Reading a nanobody interface, mutation by mutation

A phenylalanine on a loop, with a tryptophan and another phenylalanine on nearby strands, gives this site its aromatic character. The target is a plasmid stabilization system protein from Cyanophyceae, and the binder is a nanobody.

Target sequence: MKLVADKSFKRAFQRLISKNPQLQSKVSEVLHLLEDNPFTPSLKSHKLTGRLEGYWSCSVSYDCRIIFTFRQDTDSGETLIVIVDIGKHDQVY

Starting nanobody sequence: QWQLVESGGGLVQAGGSLRLSCTASGFTVSDYPIGWYRQTAGNEREWVAFIINTGQKGYADSVKGRFTISRDNAKNTVYLQMNSLKPEDTAVYYCATERYIGGDLIQYWGQGTPVTVSS

All structures and binding outcomes here are computational estimates, and none has been measured. Numbering is sequential along each chain and follows no antibody scheme. Each mutant is built on and compared with the baseline, the best design so far, which at first is the starting nanobody.

What does p.Asp31Trp + p.Leu105Thr do? In CDR1, the backbone of Asp31 hydrogen-bonds to target Lys47, and in CDR3, Leu105 rests against target Lys44.

Result: This mutant is expected to be a much weaker binder, and it has no reliable bound model. Either the added bulk at 31 or the reduced nonpolar surface at 105 could be responsible.

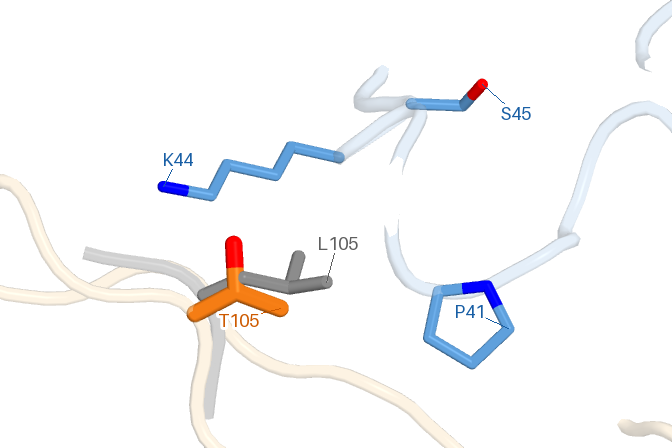
The p.Leu105Thr mutation is overlaid on the baseline pose near target Pro41, Lys44 and Ser45, with the old side chain gray, the new one orange and target residues blue. In every panel, a dashed line is a polar contact in that particular model; the text follows the consensus of the predictions, so the two can differ.

How does p.Gln56Pro + p.Leu105Val fare? Gln56 in CDR2 lies against target Phe70 and hydrogen-bonds to its backbone, while binder Leu105 touches target Lys44.

Result: A weaker binder is expected, and its placement is uncertain. Proline cannot make glutamine's side-chain hydrogen bond and valine has less reach than leucine, but their effects cannot be separated.

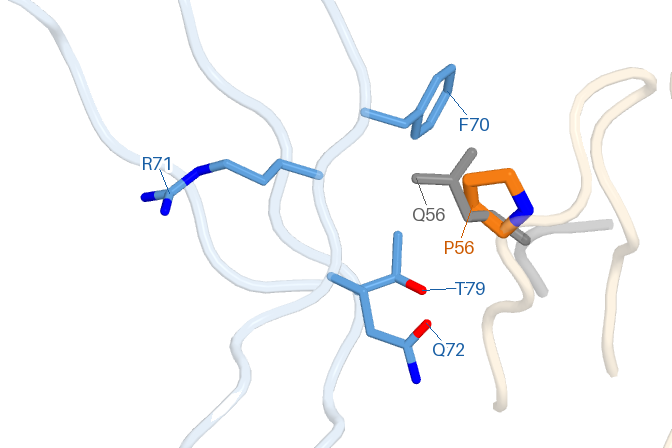
The p.Gln56Pro mutation is shown with target Phe70, Arg71, Gln72 and Thr79.

What follows from p.Ile52Lys + p.Gln107Val? Ile52 in CDR2 sits against target Phe39, Trp56 and Phe70, whereas Gln107 in CDR3 only grazes target Pro41.

Result: The pair is expected to give a much weaker binder, with no dependable pose. A charge among aromatic rings is a plausible cause, though the valine may contribute.

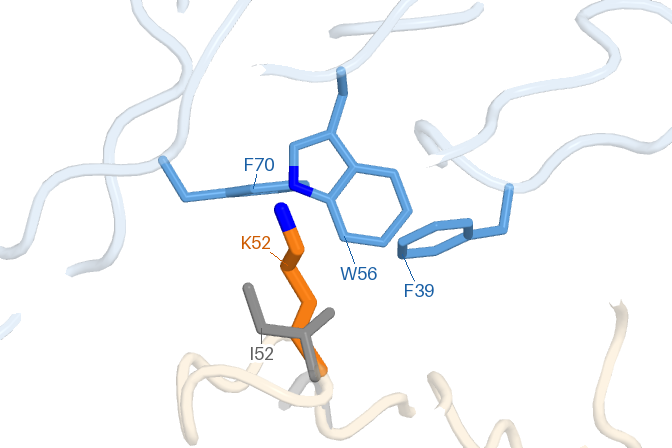
The p.Ile52Lys mutation is overlaid on the baseline pose beside target Phe39, Trp56 and Phe70.

What about p.Lys57His + p.Tyr100Asn? The backbone of Lys57 in CDR2 hydrogen-bonds to target Thr79. Tyr100 in CDR3 leans on target His46 and hydrogen-bonds to target Arg65.

Result: Binding is expected to be much weaker, and the new contacts cannot be trusted. Asparagine may be too short to stand in for the tyrosine, but neither mutation is tested alone.

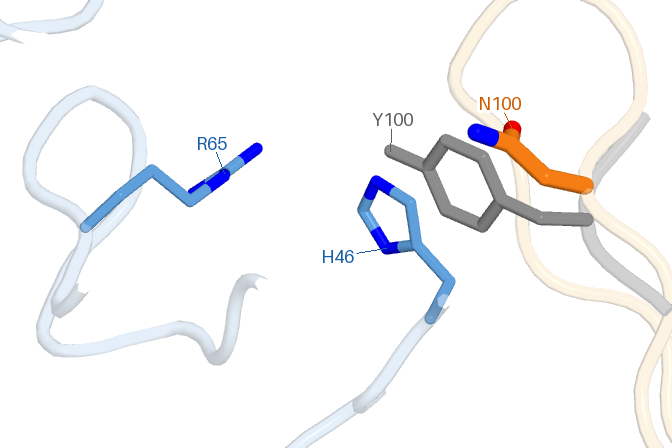
The p.Tyr100Asn mutation appears with target His46 and Arg65.

What happens with p.Ile52Arg alone, which replaces the isoleucine touching target Phe39, Trp56 and Phe70?

Result: This is expected to be a much weaker binder, and it settles into no convincing pose. The aromatic patch probably suits a compact hydrocarbon better than a long, charged side chain.

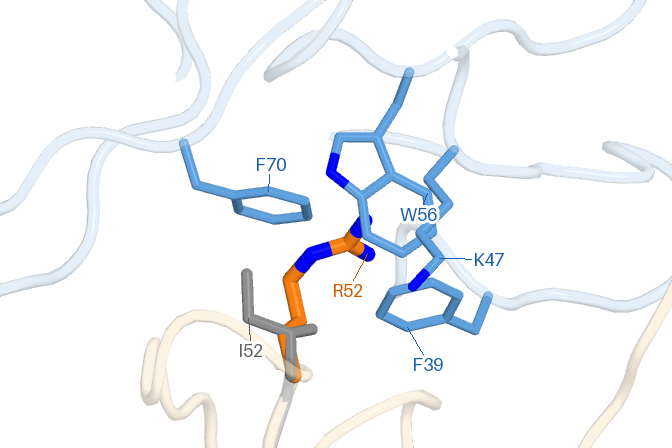
The p.Ile52Arg mutation is overlaid on the baseline pose near target Phe39, Lys47, Trp56 and Phe70.

How does p.Leu105Met compare, exchanging the leucine against target Lys44 for another nonpolar residue?

Result: The mutant is expected to be a weaker binder. Its position on the target is unclear, but the outcome suggests that leucine's branched shape matters as well as its hydrophobicity.

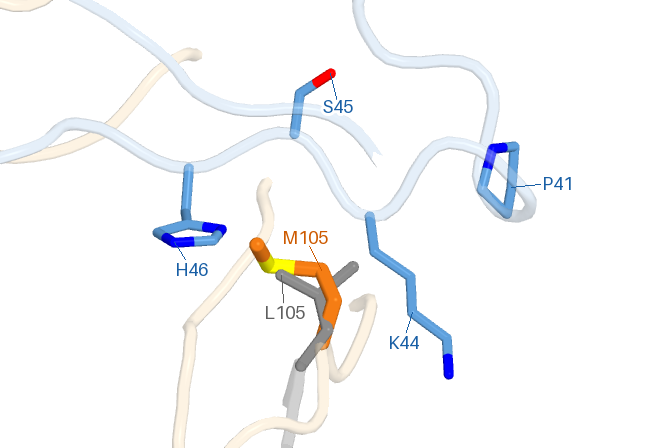
The p.Leu105Met mutation is shown with target Pro41, Lys44, Ser45 and His46.

What does p.Gln56Arg do, where the glutamine touches target Phe70 and bonds to its backbone?

Result: A much weaker binder is expected, without a trustworthy model of the complex. One possible reason is that the new positive charge lies close to target Arg71.

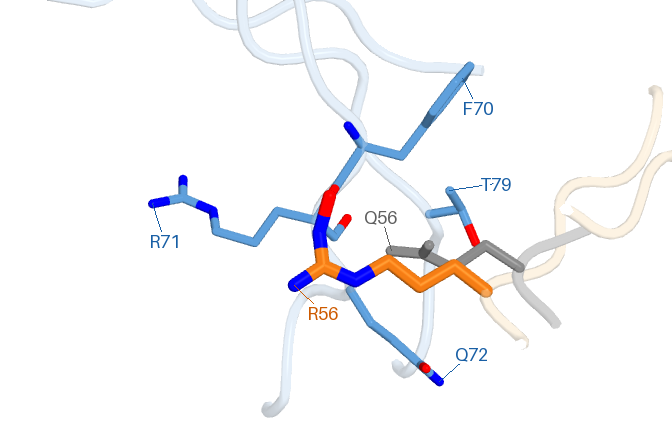
The p.Gln56Arg mutation appears with target Phe70, Arg71, Gln72 and Thr79.

Where does p.Pro33Val + p.Phe50Arg lead? Pro33 in CDR1 meets target Phe39 and Trp56, and Phe50 in CDR2 nestles among target Met1, Pro38, Phe39 and Phe70.

Result: This mutant is expected to be a much weaker binder, and no clear pose emerges. Trading a ring for a charge in such nonpolar surroundings is probably costly, although the valine's share is unknown.

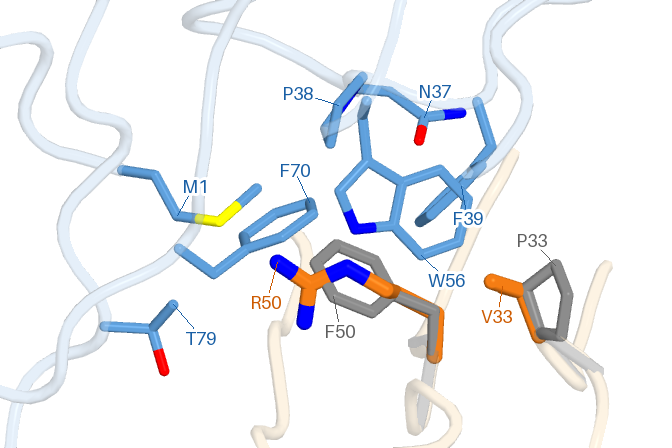
The p.Pro33Val + p.Phe50Arg mutations are overlaid on the baseline pose among target residues including Met1, Pro38, Phe39, Trp56 and Phe70.

What if p.Ile52Tyr puts a ring where isoleucine meets target Phe39, Trp56 and Phe70?

Result: The expectation is a much weaker binder, again of uncertain placement. Tyrosine is uncharged, so charge alone cannot explain the losses at this position, and size or shape probably counts too.

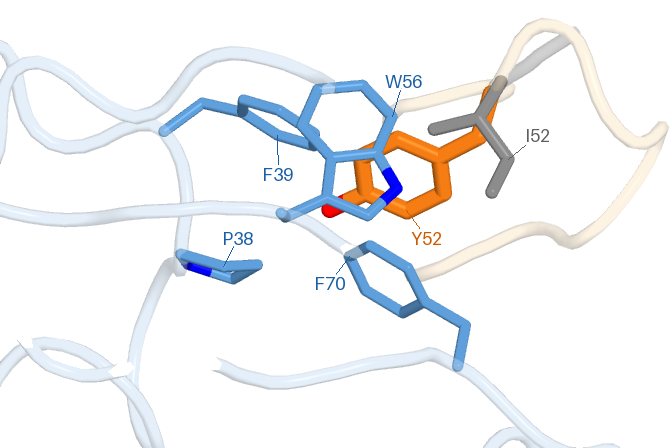
The p.Ile52Tyr mutation is overlaid on the baseline pose beside target Pro38, Phe39, Trp56 and Phe70.

How does p.Gln56Ile fare, placing a branched hydrocarbon where glutamine contacts target Phe70 and hydrogen-bonds to its backbone?

Result: It is expected to be a much stronger binder and becomes the baseline. Binder Ile56 fits against target Phe70, Arg71 and Thr79. The broader packing appears to outweigh the loss of both glutamine's hydrogen bond and the one between binder Tyr100 and target Arg65.

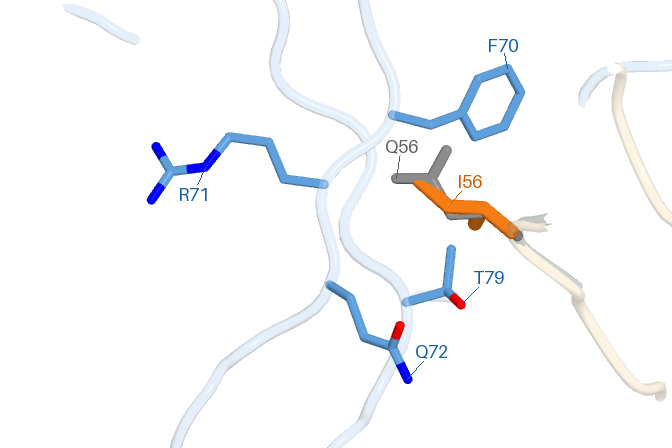
The p.Gln56Ile mutation is shown with target Phe70, Arg71, Gln72 and Thr79.

What comes of p.Asn53Asp? Asn53 in CDR2 only brushes target Lys47 and Trp56.

Result: A stronger binder is expected, and the mutation joins Ile56 in the baseline. Binder Asp53 lies against target Lys47 and forms a salt bridge with it. Aspartate is nearly the same size as asparagine, so the complementary charge is the likely reason.

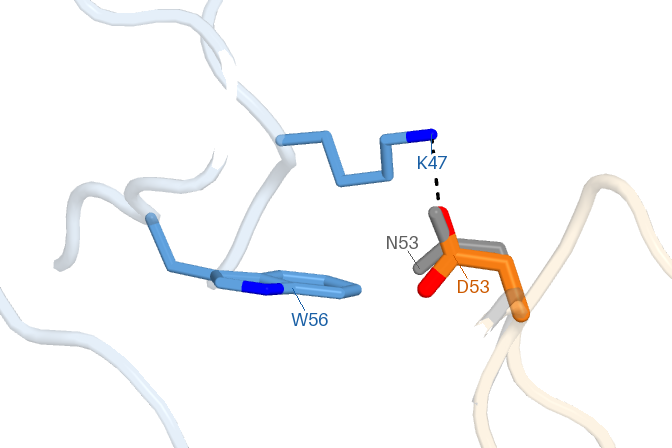
The p.Asn53Asp mutation appears with target Lys47 and Trp56.

What does p.Tyr59Phe do, removing the hydroxyl from a CDR2 residue that has no consistent contact with the target?

Result: The mutant is expected to bind about as well as the baseline, which is kept. Binder Phe59 just grazes target Met1, so the hydroxyl probably matters little to the interface.

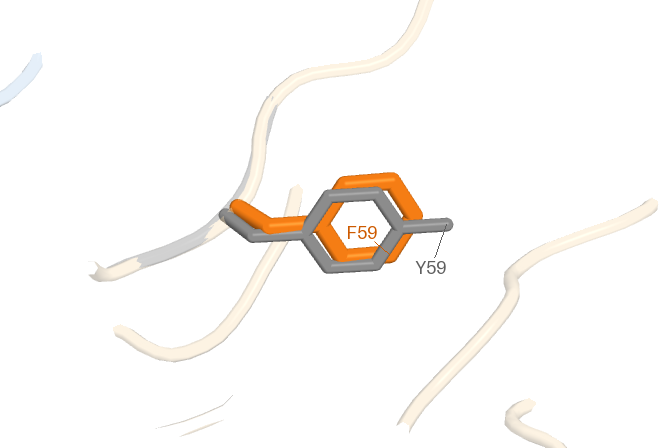
The p.Tyr59Phe mutation is shown with no target residue near enough to draw.

What about p.Tyr100Asp + p.Gly103Trp, both in CDR3? Tyr100 rests on target His46, and Gly103 lightly touches target Lys44.

Result: Together they are expected to make a much weaker binder. Binder Asp100 hardly reaches target His46, and the new tryptophan finds no steady partner. Lost ring packing could explain this, as could a loop deprived of glycine's flexibility.

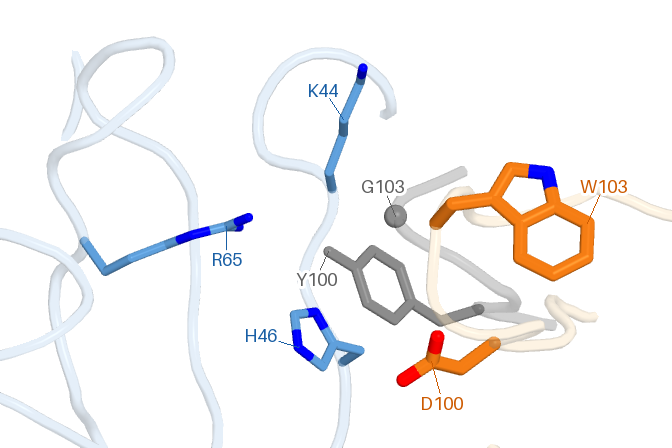
The p.Tyr100Asp + p.Gly103Trp mutations appear with target Lys44, His46 and Arg65.

How does p.Pro33Tyr + p.Tyr100His compare? Binder Pro33 sits against target Phe39 and Trp56, and binder Tyr100 against target His46.

Result: This is expected to be a much weaker binder. The histidine still meets target His46, but the new tyrosine keeps only target Phe39. Binder Ile56 also loses target Arg71, and binder Leu105 loses target Lys44, which suggests that the pair shifts the wider fit.

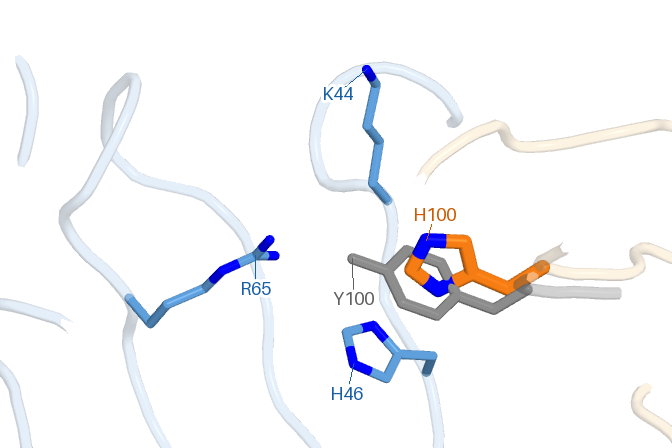
The p.Tyr100His mutation is shown with target Lys44, His46 and Arg65.

What follows from p.Ile56Leu + p.Leu105Gln? In this baseline, binder Ile56 contacts target Phe70, Arg71 and Thr79, and binder Leu105 contacts target Pro41 and Lys44.

Result: A weaker binder is expected. The leucine at 56 keeps isoleucine's partners and adds target Gln72. The glutamine at 105 keeps target Lys44 and hydrogen-bonds to the backbone of target Ser45, but loses target Pro41. The added contacts do not explain the decline, and either mutation could cause it.

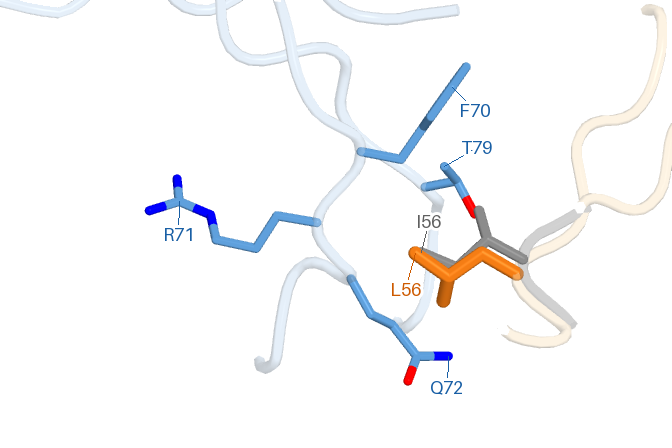
The p.Ile56Leu mutation appears with target Phe70, Arg71, Gln72 and Thr79.

What happens when p.Pro33Arg alone replaces the proline against target Phe39 and Trp56?

Result: The mutant is expected to be a weaker binder. Like tyrosine at this position, arginine keeps target Phe39 but loses target Trp56. Proline's small, rigid ring seems better shaped to meet both.

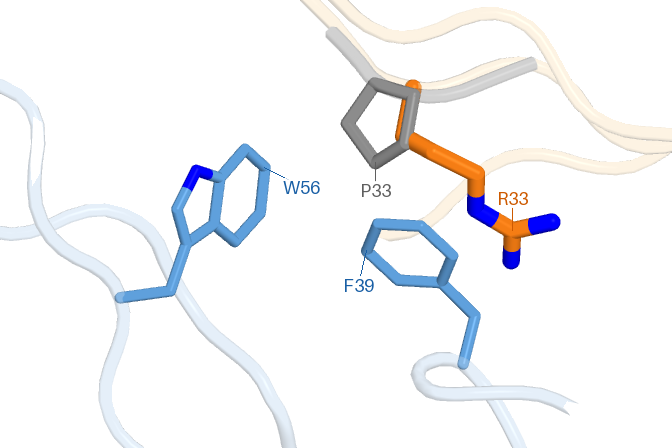
The p.Pro33Arg mutation is shown with target Phe39 and Trp56.

What does p.Ile52Leu do, moving the branch point of the side chain that meets target Phe39, Trp56 and Phe70?

Result: Even this isomer is expected to be a much weaker binder. Leucine retains target Phe39 and Phe70 but loses target Trp56, and new packing between binder Glu98 and target Phe39 does not compensate. The patch appears to select for isoleucine's particular shape.

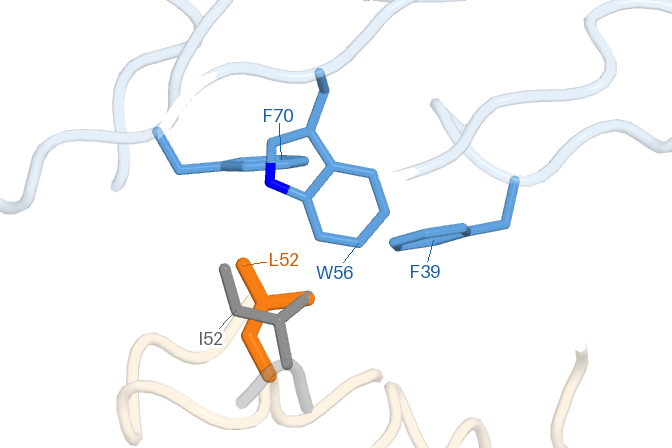
The p.Ile52Leu mutation appears with target Phe39, Trp56 and Phe70.

How does p.Lys57Thr + p.Glu98Ser fare? Binder Lys57 hydrogen-bonds through its backbone to target Thr79, and Glu98 in CDR3 skims target Phe39 and Ser45.

Result: This mutant is expected to be a stronger binder, and both mutations enter the baseline. The threonine keeps the backbone bond, the serine has no lasting target contact, and binder Tyr100 now also reaches target Lys44. Smaller side chains may let the loops settle, but neither mutation can be credited alone.

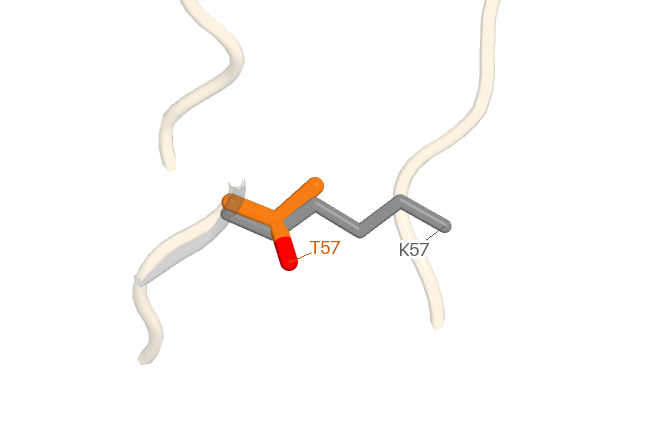
The p.Lys57Thr mutation is shown with no target residue close enough to include.

The best design overall carries p.Asn53Asp + p.Gln56Ile + p.Lys57Thr + p.Glu98Ser. It is expected to be a much stronger binder than the starting nanobody, and its interface is modelled with confidence.

Final nanobody sequence: QWQLVESGGGLVQAGGSLRLSCTASGFTVSDYPIGWYRQTAGNEREWVAFIIDTGITGYADSVKGRFTISRDNAKNTVYLQMNSLKPEDTAVYYCATSRYIGGDLIQYWGQGTPVTVSS

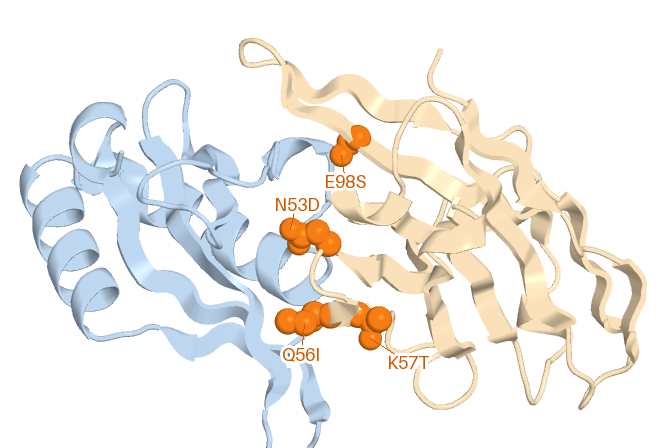
The whole final complex is shown with the target pale blue, the binder pale orange and the side chains that differ from the start as orange spheres.

The predictions favor a closely fitted nonpolar surface over target Phe39, Trp56 and Phe70. On the binder, that means a compact proline at 33, a phenylalanine ring at 50 and isoleucines at 52 and 56. Beside them, framework Trp47, which no mutant tests, covers target Met1 and Asn37.

Around this core, the predictions favor an aspartate at binder position 53 facing target Lys47. They also prefer binder Thr57 and Ser98 as a pair, with the backbone bond to target Thr79 preserved. In CDR3, the favored design keeps the ring of Tyr100 against target Lys44 and His46, and the branched Leu105 against target Pro41 and Lys44.

The changes to avoid, by these predictions, are arginine at binder positions 33, 52 or 56, extra bulk or altered branching at 52, and methionine at 105. Arginine at 50 and smaller polar residues at 100 also look unfavorable, though they appear only alongside other mutations. At this site, a well-fitted side chain seems to be worth more than an extra hydrogen bond.